# Mutations in a nanobody modelled against a DUF5655 domain-containing protein

The target is a DUF5655 domain-containing protein from Micrococcales, and the sequence used may cover only one domain of it.

Target sequence: MSDDVEPWTVERHLAAASAPSAALYERLDAVLRSFGPVRVSVSKTAVTFKGTRRGFAGARPKGDGLVGYLDLMRRLPEDPRIRSAVPYQRNLVVHQFRLLEDADLDDQFVAWLREGYDVGCGAHLQA

The binder is a nanobody (VHH) of 112 residues.

Starting sequence: EVQLVESGGGLVQAGGSLRLSCVASGITLSDFNYAWYRQPPGNERDWVATIEDGKLSYADSVKGRFTVSRDNAKNTLYLQMNSLEPEDTATYYCWDAAGEIWGQGTLVTVSS

Predicted starting complex, target first:
């Protein structure tokens, strides 16, 4: 029997995750939800976080940390947590990130997540 | 294991058309974010088009000439490229931003 017919869920991703990675995911999720309404769509490759108008970020457990992406209206300065940044859509840059430990989700990263949430609510369309 | 495999590239004369395919395996294509990128010789990778939650968007340089579509039954993403110009010469990649997955690329050469 193929597992491809069963839906992917946040719980399924976390069941395979280490305890530190699962805790970091829950922390990121809580931060995002503190900004306002958030919906998720889940696939084998990621949990995608959506604001009121569109998706703006995704994440999944990897090792003891997280990997994911973040849509912003600018390219971030160089930072070891940001593995790449490419133009993505009109006026957006998608950043691939990796958080290796709890301390990587600091006030600066939270500020970047807030910028992404604003994109998720359509800020890039209002500029 | 998730893989994306591009095909359909080749040599075409200016004004011509090509359709690129990106076959996904290990995942079922859905309304999640997928994109086409291209890398001209000696240059950085440029964004071409995105499907996001079923919505399509295009770079200004290709708008009106390129069309993205998806065939879920074949688990395949397409890029229809019309009215090709020599500036469209590049290796074209499909990409799953959610999983950070790139295909191997397919070369398109547009001759004048």
């Amino acid at each position: 029997m193929s597992d491809d017919v069963e839906p992917w869920t946040v719980e399924r991703h976390l069941a395979a995750a280490s305890a530190p990675s699962a805790a970091l995911y829950e922390r990121l999720d809580a931060v995002l939800r503190s900004f306002g309404p958030v919906r998720v769509s889940v696939s084998k490759t990621a949990v995608t976080f959506k604001g009121t108008r569109r998706g703006f970020a995704g994440a999944r457990p990897k090792g003891d940390g997280l990997v994911g992406y973040l849509d912003l209206m600018r390219r971030l300065p160089e930072d070891p947590r940001i593995r790449s940044a490419v133009p993505y859509q009109r006026n957006l840059v998608v950043h691939q990130f990796r958080l290796l430990e709890d301390a990587d989700l600091d006030d600066q990263f939270v500020a970047w997540l807030r910028e992404g949430y604003d994109v998720g609510c359509g800020a890039h369309l209002q500029a | 294991e998730v893989q994306l495999v591009e095909s359909g590239g080749g040599l075409v004369q200016a004004g011509g058309s090509l359709r690129l395919s990106c076959v996904a395996s290990g995942i079922t294509l859905s309304d999640f974010n997928y994109a086409w990128y291209r890398q001209p010789p000696g240059n950085e990778r440029d964004w071409v088009a995105t499907i996001e939650d079923g919505k399509l968007s295009y770079a200004d340089s290709v708008k009106g000439r390129f069309t993205v579509s998806r065939d879920n039954a074949k688990n395949t993403l397409y890029l229809q490229m019309n009215s090709l110009e020599p500036e469209d010469t590049a290796t074209y990649y499909c990409w799953d931003a959610a999983g950070e997955i790139w295909g191997q690329g397919t070369l398109v050469t547009v001759s004048s």

The site consists mainly of β-strands and adjoining loops, where the target presents aromatic, small polar and charged side chains. Residues are numbered sequentially along each chain, without an antibody numbering scheme. All structures and effects on binding described here are computational predictions, not laboratory measurements. Each design is made from, and compared with, the baseline, meaning the best design up to that point. Mutations always refer to the binder.

## Phe32Asp

In the starting design, CDR1 residue Phe32 rests against target Ser41 and Ser43. With aspartate in its place, the design ranks far better and becomes the baseline.

Asp32 hydrogen-bonds to target Ser43 and Thr45. Elsewhere, binder Val2 meets target Lys44, and binder Ala35 meets target Tyr88. This hydroxyl-rich patch probably suits a short hydrogen-bond acceptor better than a nonpolar ring.

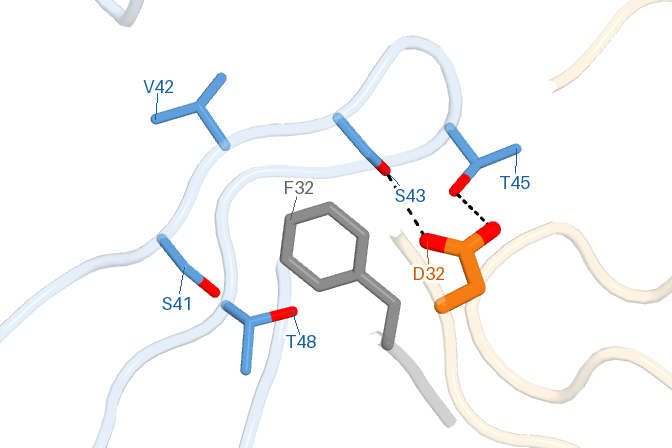
Phe32Asp near target Ser41, Ser43 and Thr45, with the old side chain in gray, the new one in orange and target residues in blue. These views use one predicted model apiece and draw its polar contacts as dashes; some don't hold up in repeat predictions, and the text doesn't count them.

## Asn33Met

Asn33, also in CDR1, only grazes target Tyr88. The methionine variant underperforms the baseline by a wide margin in silico and is discarded.

Met33 lies against target Tyr69 and Tyr88, but binder Glu52 loses its hydrogen bond to target Gln89, and binder Trp47 leaves target Pro87. Nonpolar contact with the tyrosines appears insufficient here, perhaps because methionine offers nothing to the nearby target Asp71.

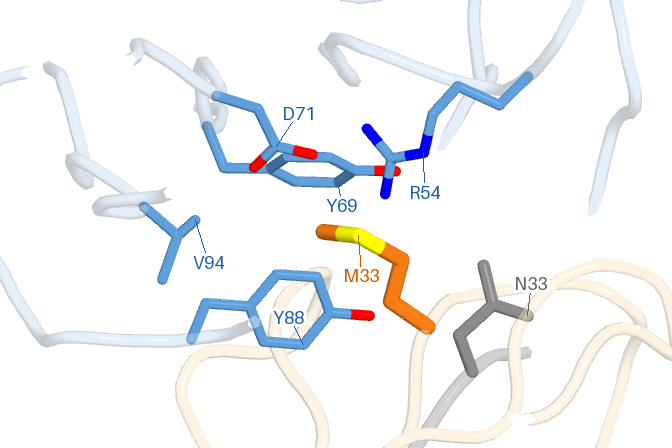
Asn33Met among target Tyr69, Asp71 and Tyr88.

## Ser57Ile

Ser57 in CDR2 has marginal contact with target Gln89. Substituting isoleucine gives a design that ranks far worse, so serine stays.

Ile57 makes no more of Gln89 than serine does, while binder Trp47 and Thr50 lose their hydrogen bonds to the backbone of target Tyr88. The branched side chain may shift this part of the binder without adding useful contact.

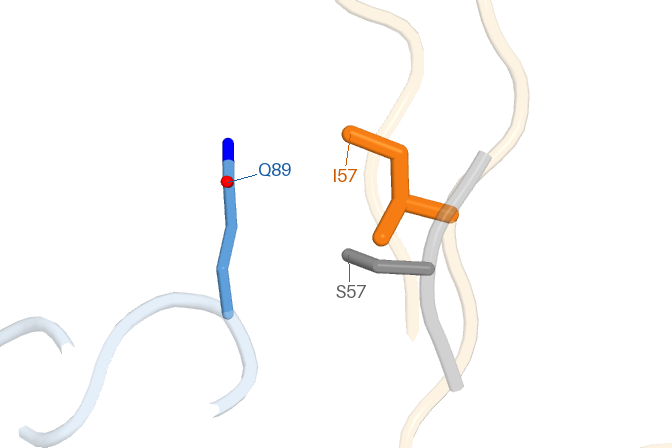
Ser57Ile beside target Gln89.

## Ala35Asn

The methyl group of CDR1 residue Ala35 sits against target Tyr88. Asparagine ranks far worse at this position and is not kept.

Although larger, Asn35 only brushes the tyrosine, and the hydrogen bonds from binder Trp47 and Thr50 to the Tyr88 backbone disappear. A polar amide plausibly fits poorly where a small nonpolar group lets the ring approach closely.

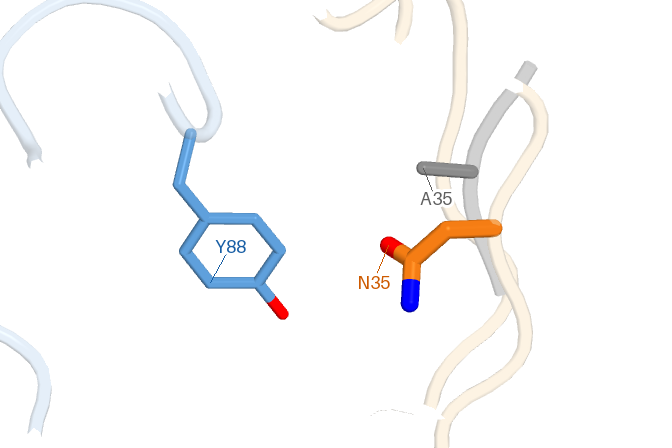
Ala35Asn beside target Tyr88.

## Asp53Trp

Asp53 in CDR2 forms a salt bridge with target Lys50. Replacing it with tryptophan makes the design rank far worse, and the baseline is unchanged.

The complex cannot be modelled reliably, so no contacts can be assigned to Trp53. Giving up the salt bridge may be costly in this sequence, but the uncertain structure leaves the cause open.

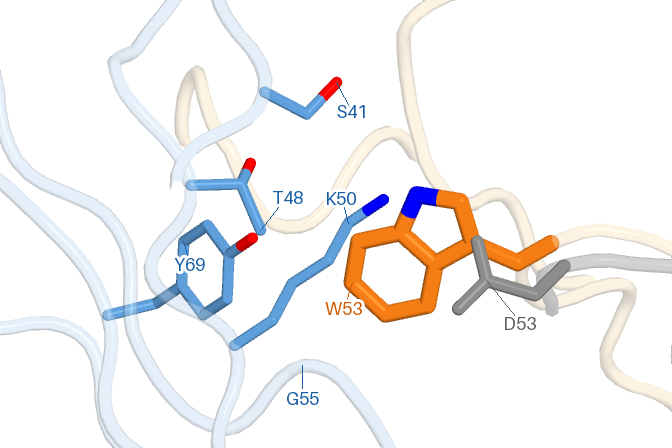
Asp53Trp with target Thr48, Lys50 and Gly55.

## Thr50Ser

CDR2 residue Thr50 hydrogen-bonds to the backbone of target Tyr88 and lies against both Tyr88 and Gln89. In silico, the serine variant underperforms and is set aside.

Ser50 still touches Tyr88, but its hydrogen bond goes to Gln89. Binder Ala35 loses contact with Tyr88, and binder Trp47 with target Pro87. The threonine methyl group may help to orient the hydroxyl and keep this region snug.

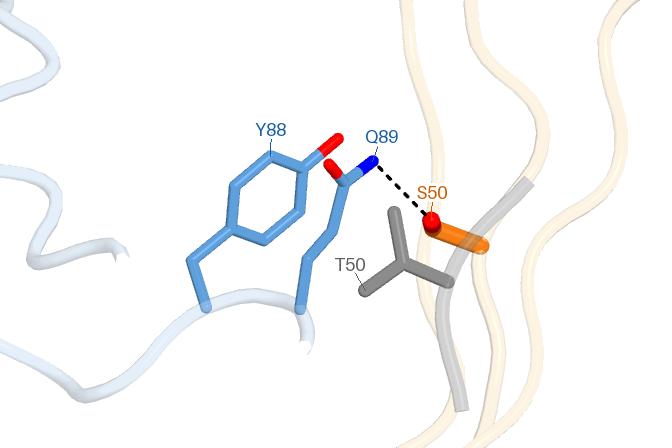
Thr50Ser next to target Tyr88 and Gln89.

## Asn33Arg

This mutation returns to Asn33 and its slight contact with target Tyr88. The arginine design ranks far better and is adopted as the baseline.

Arg33 lies along target Tyr69 and Tyr88, hydrogen-bonds to Tyr88 and forms a salt bridge with target Asp71. In CDR3, Ala97 now reaches target Tyr69 and Ala98 reaches target Thr45, although binder Asp32 loses its bond to Thr45. Methionine contacts the same tyrosines, so the advantage probably comes from the charged, hydrogen-bonding guanidinium group. That benefit seems to outweigh repulsion from nearby target Arg54.

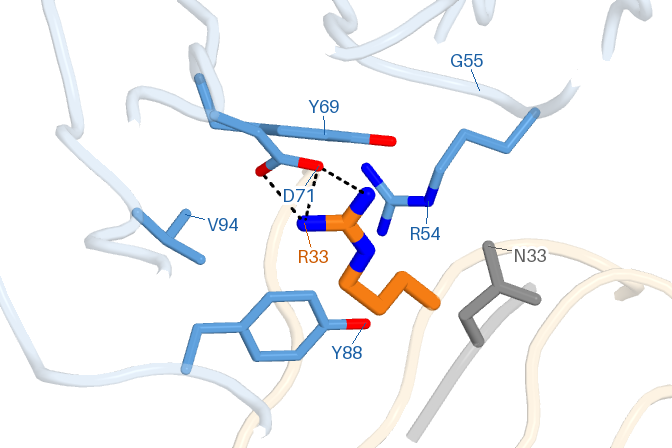
Asn33Arg among target Arg54, Tyr69, Asp71 and Tyr88.

## Asp32Gly + Ala98Val

Binder Asp32 hydrogen-bonds to target Ser43, while Ala98 in CDR3 touches target Thr45 and bonds through its backbone to target Arg60. The double mutant ranks far worse and is dropped.

Gly32 keeps no consistent contact with the target. Val98 lies against target Ala46 and Tyr69 in place of the former partners, and binder Ala97 leaves Tyr69. Either the missing carboxylate or the added CDR3 bulk could be responsible, and this design cannot separate them.

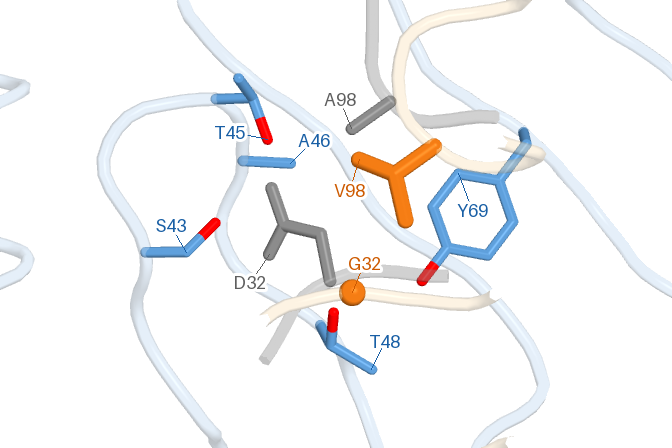
Asp32Gly + Ala98Val with target Ser43, Thr45, Ala46 and Tyr69.

## Asp32His

Here Asp32, the hydrogen-bond partner of target Ser43, is mutated alone. Histidine underperforms heavily in silico, leaving aspartate in place.

His32 touches Ser43 without bonding to it. Binder Glu52 gains a salt bridge with target Arg54, but binder Ser57 loses its bond to target Gln89 and binder Ala97 loses target Tyr69. As with phenylalanine, a ring seems a poor substitute for a compact carboxylate.

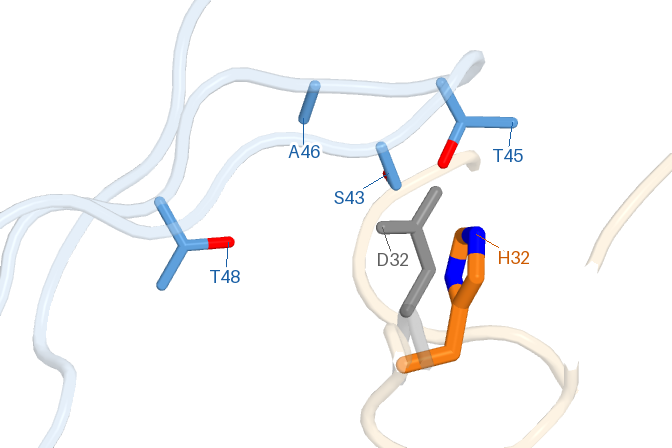
Asp32His near target Ser43, Thr45 and Thr48.

## Glu100Arg

Glu100 in CDR3 forms a salt bridge with target Arg83 and contacts target Gln96. Reversing the charge yields a design that ranks worse and is not carried forward.

Arg100 reaches target Val67 and hydrogen-bonds to Gln96, but it gives up the salt bridge and approaches the positively charged target Arg98. With arginines flanking this spot, an acidic side chain is likely the better match.

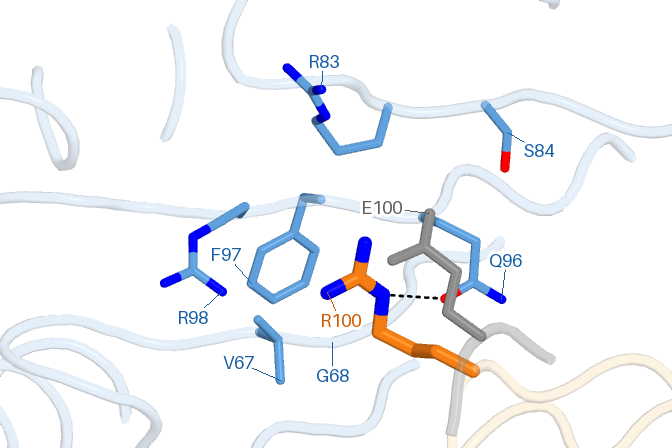
Glu100Arg among target Val67, Arg83, Gln96 and Arg98.

## Ala98Thr

Binder Ala98 contacts target Thr45 and makes a backbone hydrogen bond to target Arg60. The baseline outperforms the threonine variant in silico and is retained.

Thr98 rests against target Ala46 and Arg60, without the backbone bond or the Thr45 contact. Valine shows the same losses, which suggests that β-branched side chains displace this part of CDR3. Binder Asp32 regains its bond to Thr45, apparently without compensating.

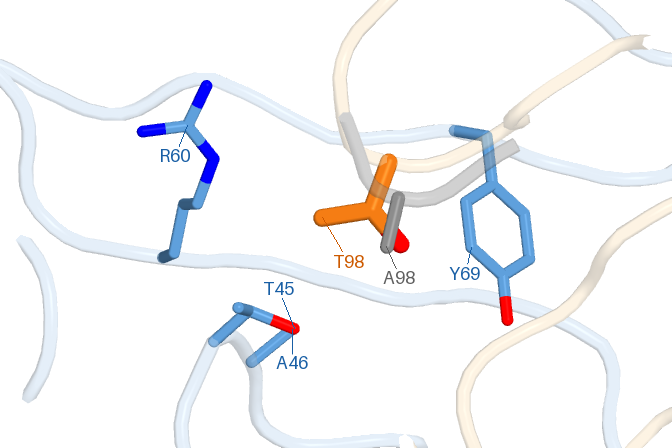
Ala98Thr near target Thr45, Ala46 and Arg60.

## Arg33Met + Trp95Arg

Binder Arg33 engages target Tyr69, Asp71 and Tyr88, and Trp95 in CDR3 lies against target Val94. Together, the two mutations rank far worse, and neither is kept.

Met33 retains only the Tyr88 contact, and Arg95 skims target Val86, Val94 and Gln96. Binder Ala97 also loses its backbone bond to Gln96. Removing a salt bridge and placing a charge beside valines are both plausible penalties, although their shares are unknown.

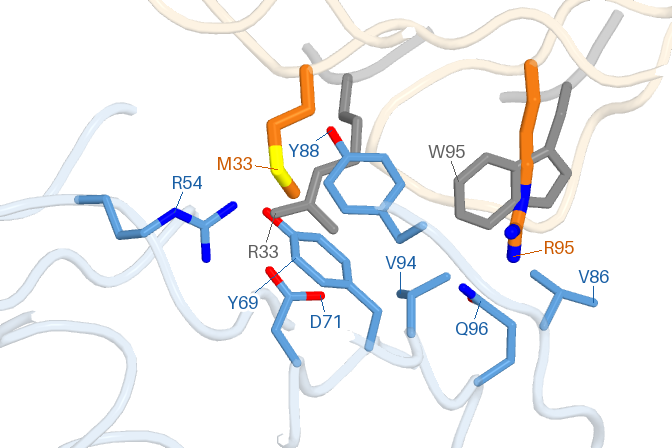
Arg33Met + Trp95Arg with target Asp71, Val86, Tyr88 and Val94.

## Asp53Trp + Ala97Ile

Binder Asp53 pairs with target Lys50, while Ala97 in CDR3 touches target Tyr69 and forms a backbone hydrogen bond with target Gln96. This combination outperforms the baseline in silico and replaces it.

Trp53 spreads across target Thr48, Lys50 and Gly55. Ile97 reaches target Tyr88 and keeps the backbone bond. Binder Glu52 gains a salt bridge with target Arg54 and hydrogen bonds to Tyr88 and Gln89, while binder Arg33 loses its bond to Tyr88.

Broader nonpolar contact may account for the gain, but neither mutation can be credited alone. Asp53Trp ranks far worse in the earlier design lacking both Arg33 and Ile97, so its value probably depends on one or both of them.

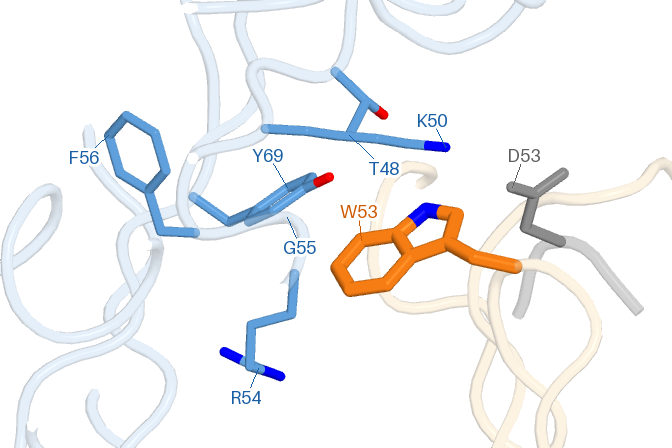
The Asp53Trp mutation of this pair, with target Thr48, Lys50 and Gly55.

## Glu52Leu

Glu52 in CDR2 now links target Arg54, Tyr88 and Gln89 through its salt bridge and hydrogen bonds. Leucine ranks far worse, so glutamate remains.

Leu52 makes only nonpolar contact with Tyr88. The hydrogen bonds from binder Asp32 to target Ser43 and from binder Thr50 to Tyr88 also vanish. Leucine is similar in size to glutamate, which points to the carboxylate as the useful feature.

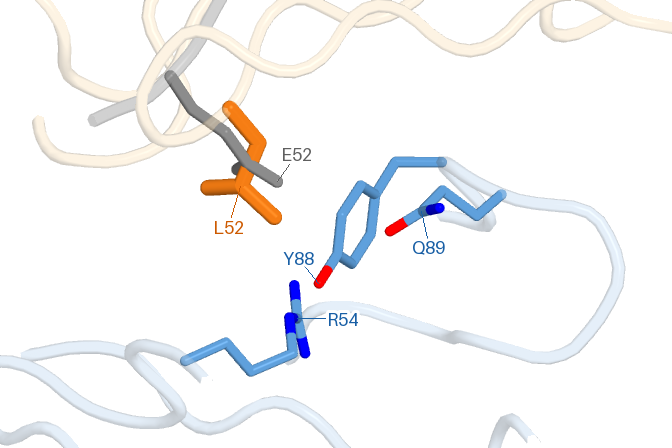
Glu52Leu among target Arg54, Tyr88 and Gln89.

## Arg33Ile

In this baseline, Arg33 lies against target Tyr69 and Tyr88 and pairs with target Asp71. A large drop in rank follows the change to isoleucine, which is discarded.

Ile33 makes only glancing contact with target Thr48 and the tyrosines. The salt bridge is gone, and binder Trp53 leaves target Gly55. Relief from the like charge of target Arg54 does not appear to offset the loss of reach and charge pairing.

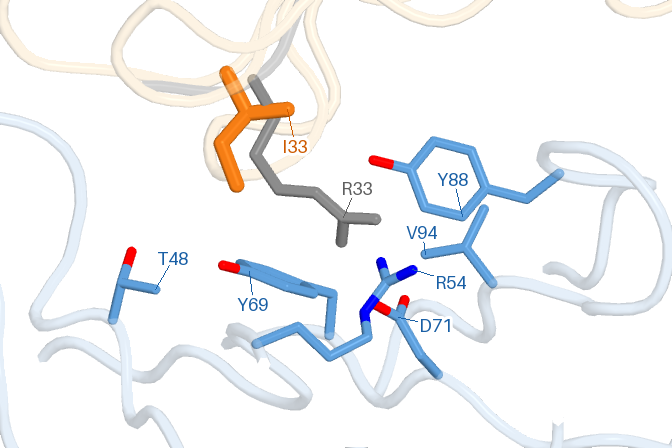
Arg33Ile near target Thr48, Tyr69, Asp71 and Tyr88.

## Asp32Tyr + Arg33Lys

Binder Asp32 bonds to target Ser43, and its neighbour Arg33 contacts target Tyr69, Asp71 and Tyr88. The double mutant underperforms markedly in silico, and the baseline stands.

Tyr32 covers target Ser41, Val42 and Ser43 and bonds to the Val42 backbone instead of Ser43. Lys33 preserves the tyrosine contacts and the salt bridge, but binder Thr50 loses its bond to Tyr88. The results for phenylalanine and histidine make the ring at position 32 a likely contributor, though a cost from lysine cannot be excluded.

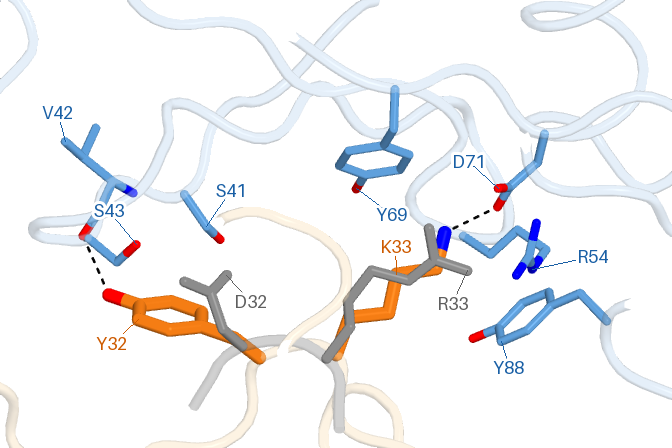
Asp32Tyr + Arg33Lys with target Val42, Ser43, Tyr69, Asp71 and Tyr88.

## The resulting design and what the target favors

The best design overall carries Phe32Asp + Asn33Arg + Asp53Trp + Ala97Ile. It ranks far better than the starting nanobody, and its interface is predicted with confidence.

Final sequence: EVQLVESGGGLVQAGGSLRLSCVASGITLSDDRYAWYRQPPGNERDWVATIEWGKLSYADSVKGRFTVSRDNAKNTLYLQMNSLEPEDTATYYCWDIAGEIWGQGTLVTVSS

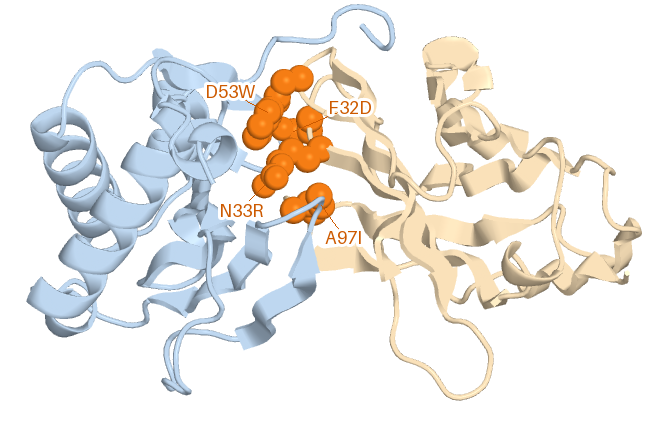
The whole final complex, with the target in pale blue, the binder in pale orange and side chains that differ from the start as orange spheres.

The predictions favor a binder that surrounds target Tyr88 and matches the polar groups around it. The clearest gains come from CDR1, where position 32 prefers a short carboxylate facing target Ser43, and position 33 prefers an arginine that spans the tyrosines and reaches target Asp71. Glutamate is favored at binder position 52, opposite target Arg54, and at position 100, opposite target Arg83.

Nonpolar contacts complete the modelled interface. Binder Trp47, Thr50 and Ile97 meet target Tyr88, and binder Tyr37, Trp95 and Trp102 meet target Val86. Tryptophan at position 53 is supported only in the company of Arg33 and Ile97. Small residues fare better at positions 35, 57 and 98, while position 50 prefers threonine to serine.

The predictions disfavor rings at binder position 32, nonpolar replacements at 33 or 52, a positive charge at 100, and added bulk that disturbs the hydrogen bonds to target Tyr88 or the seating of CDR3.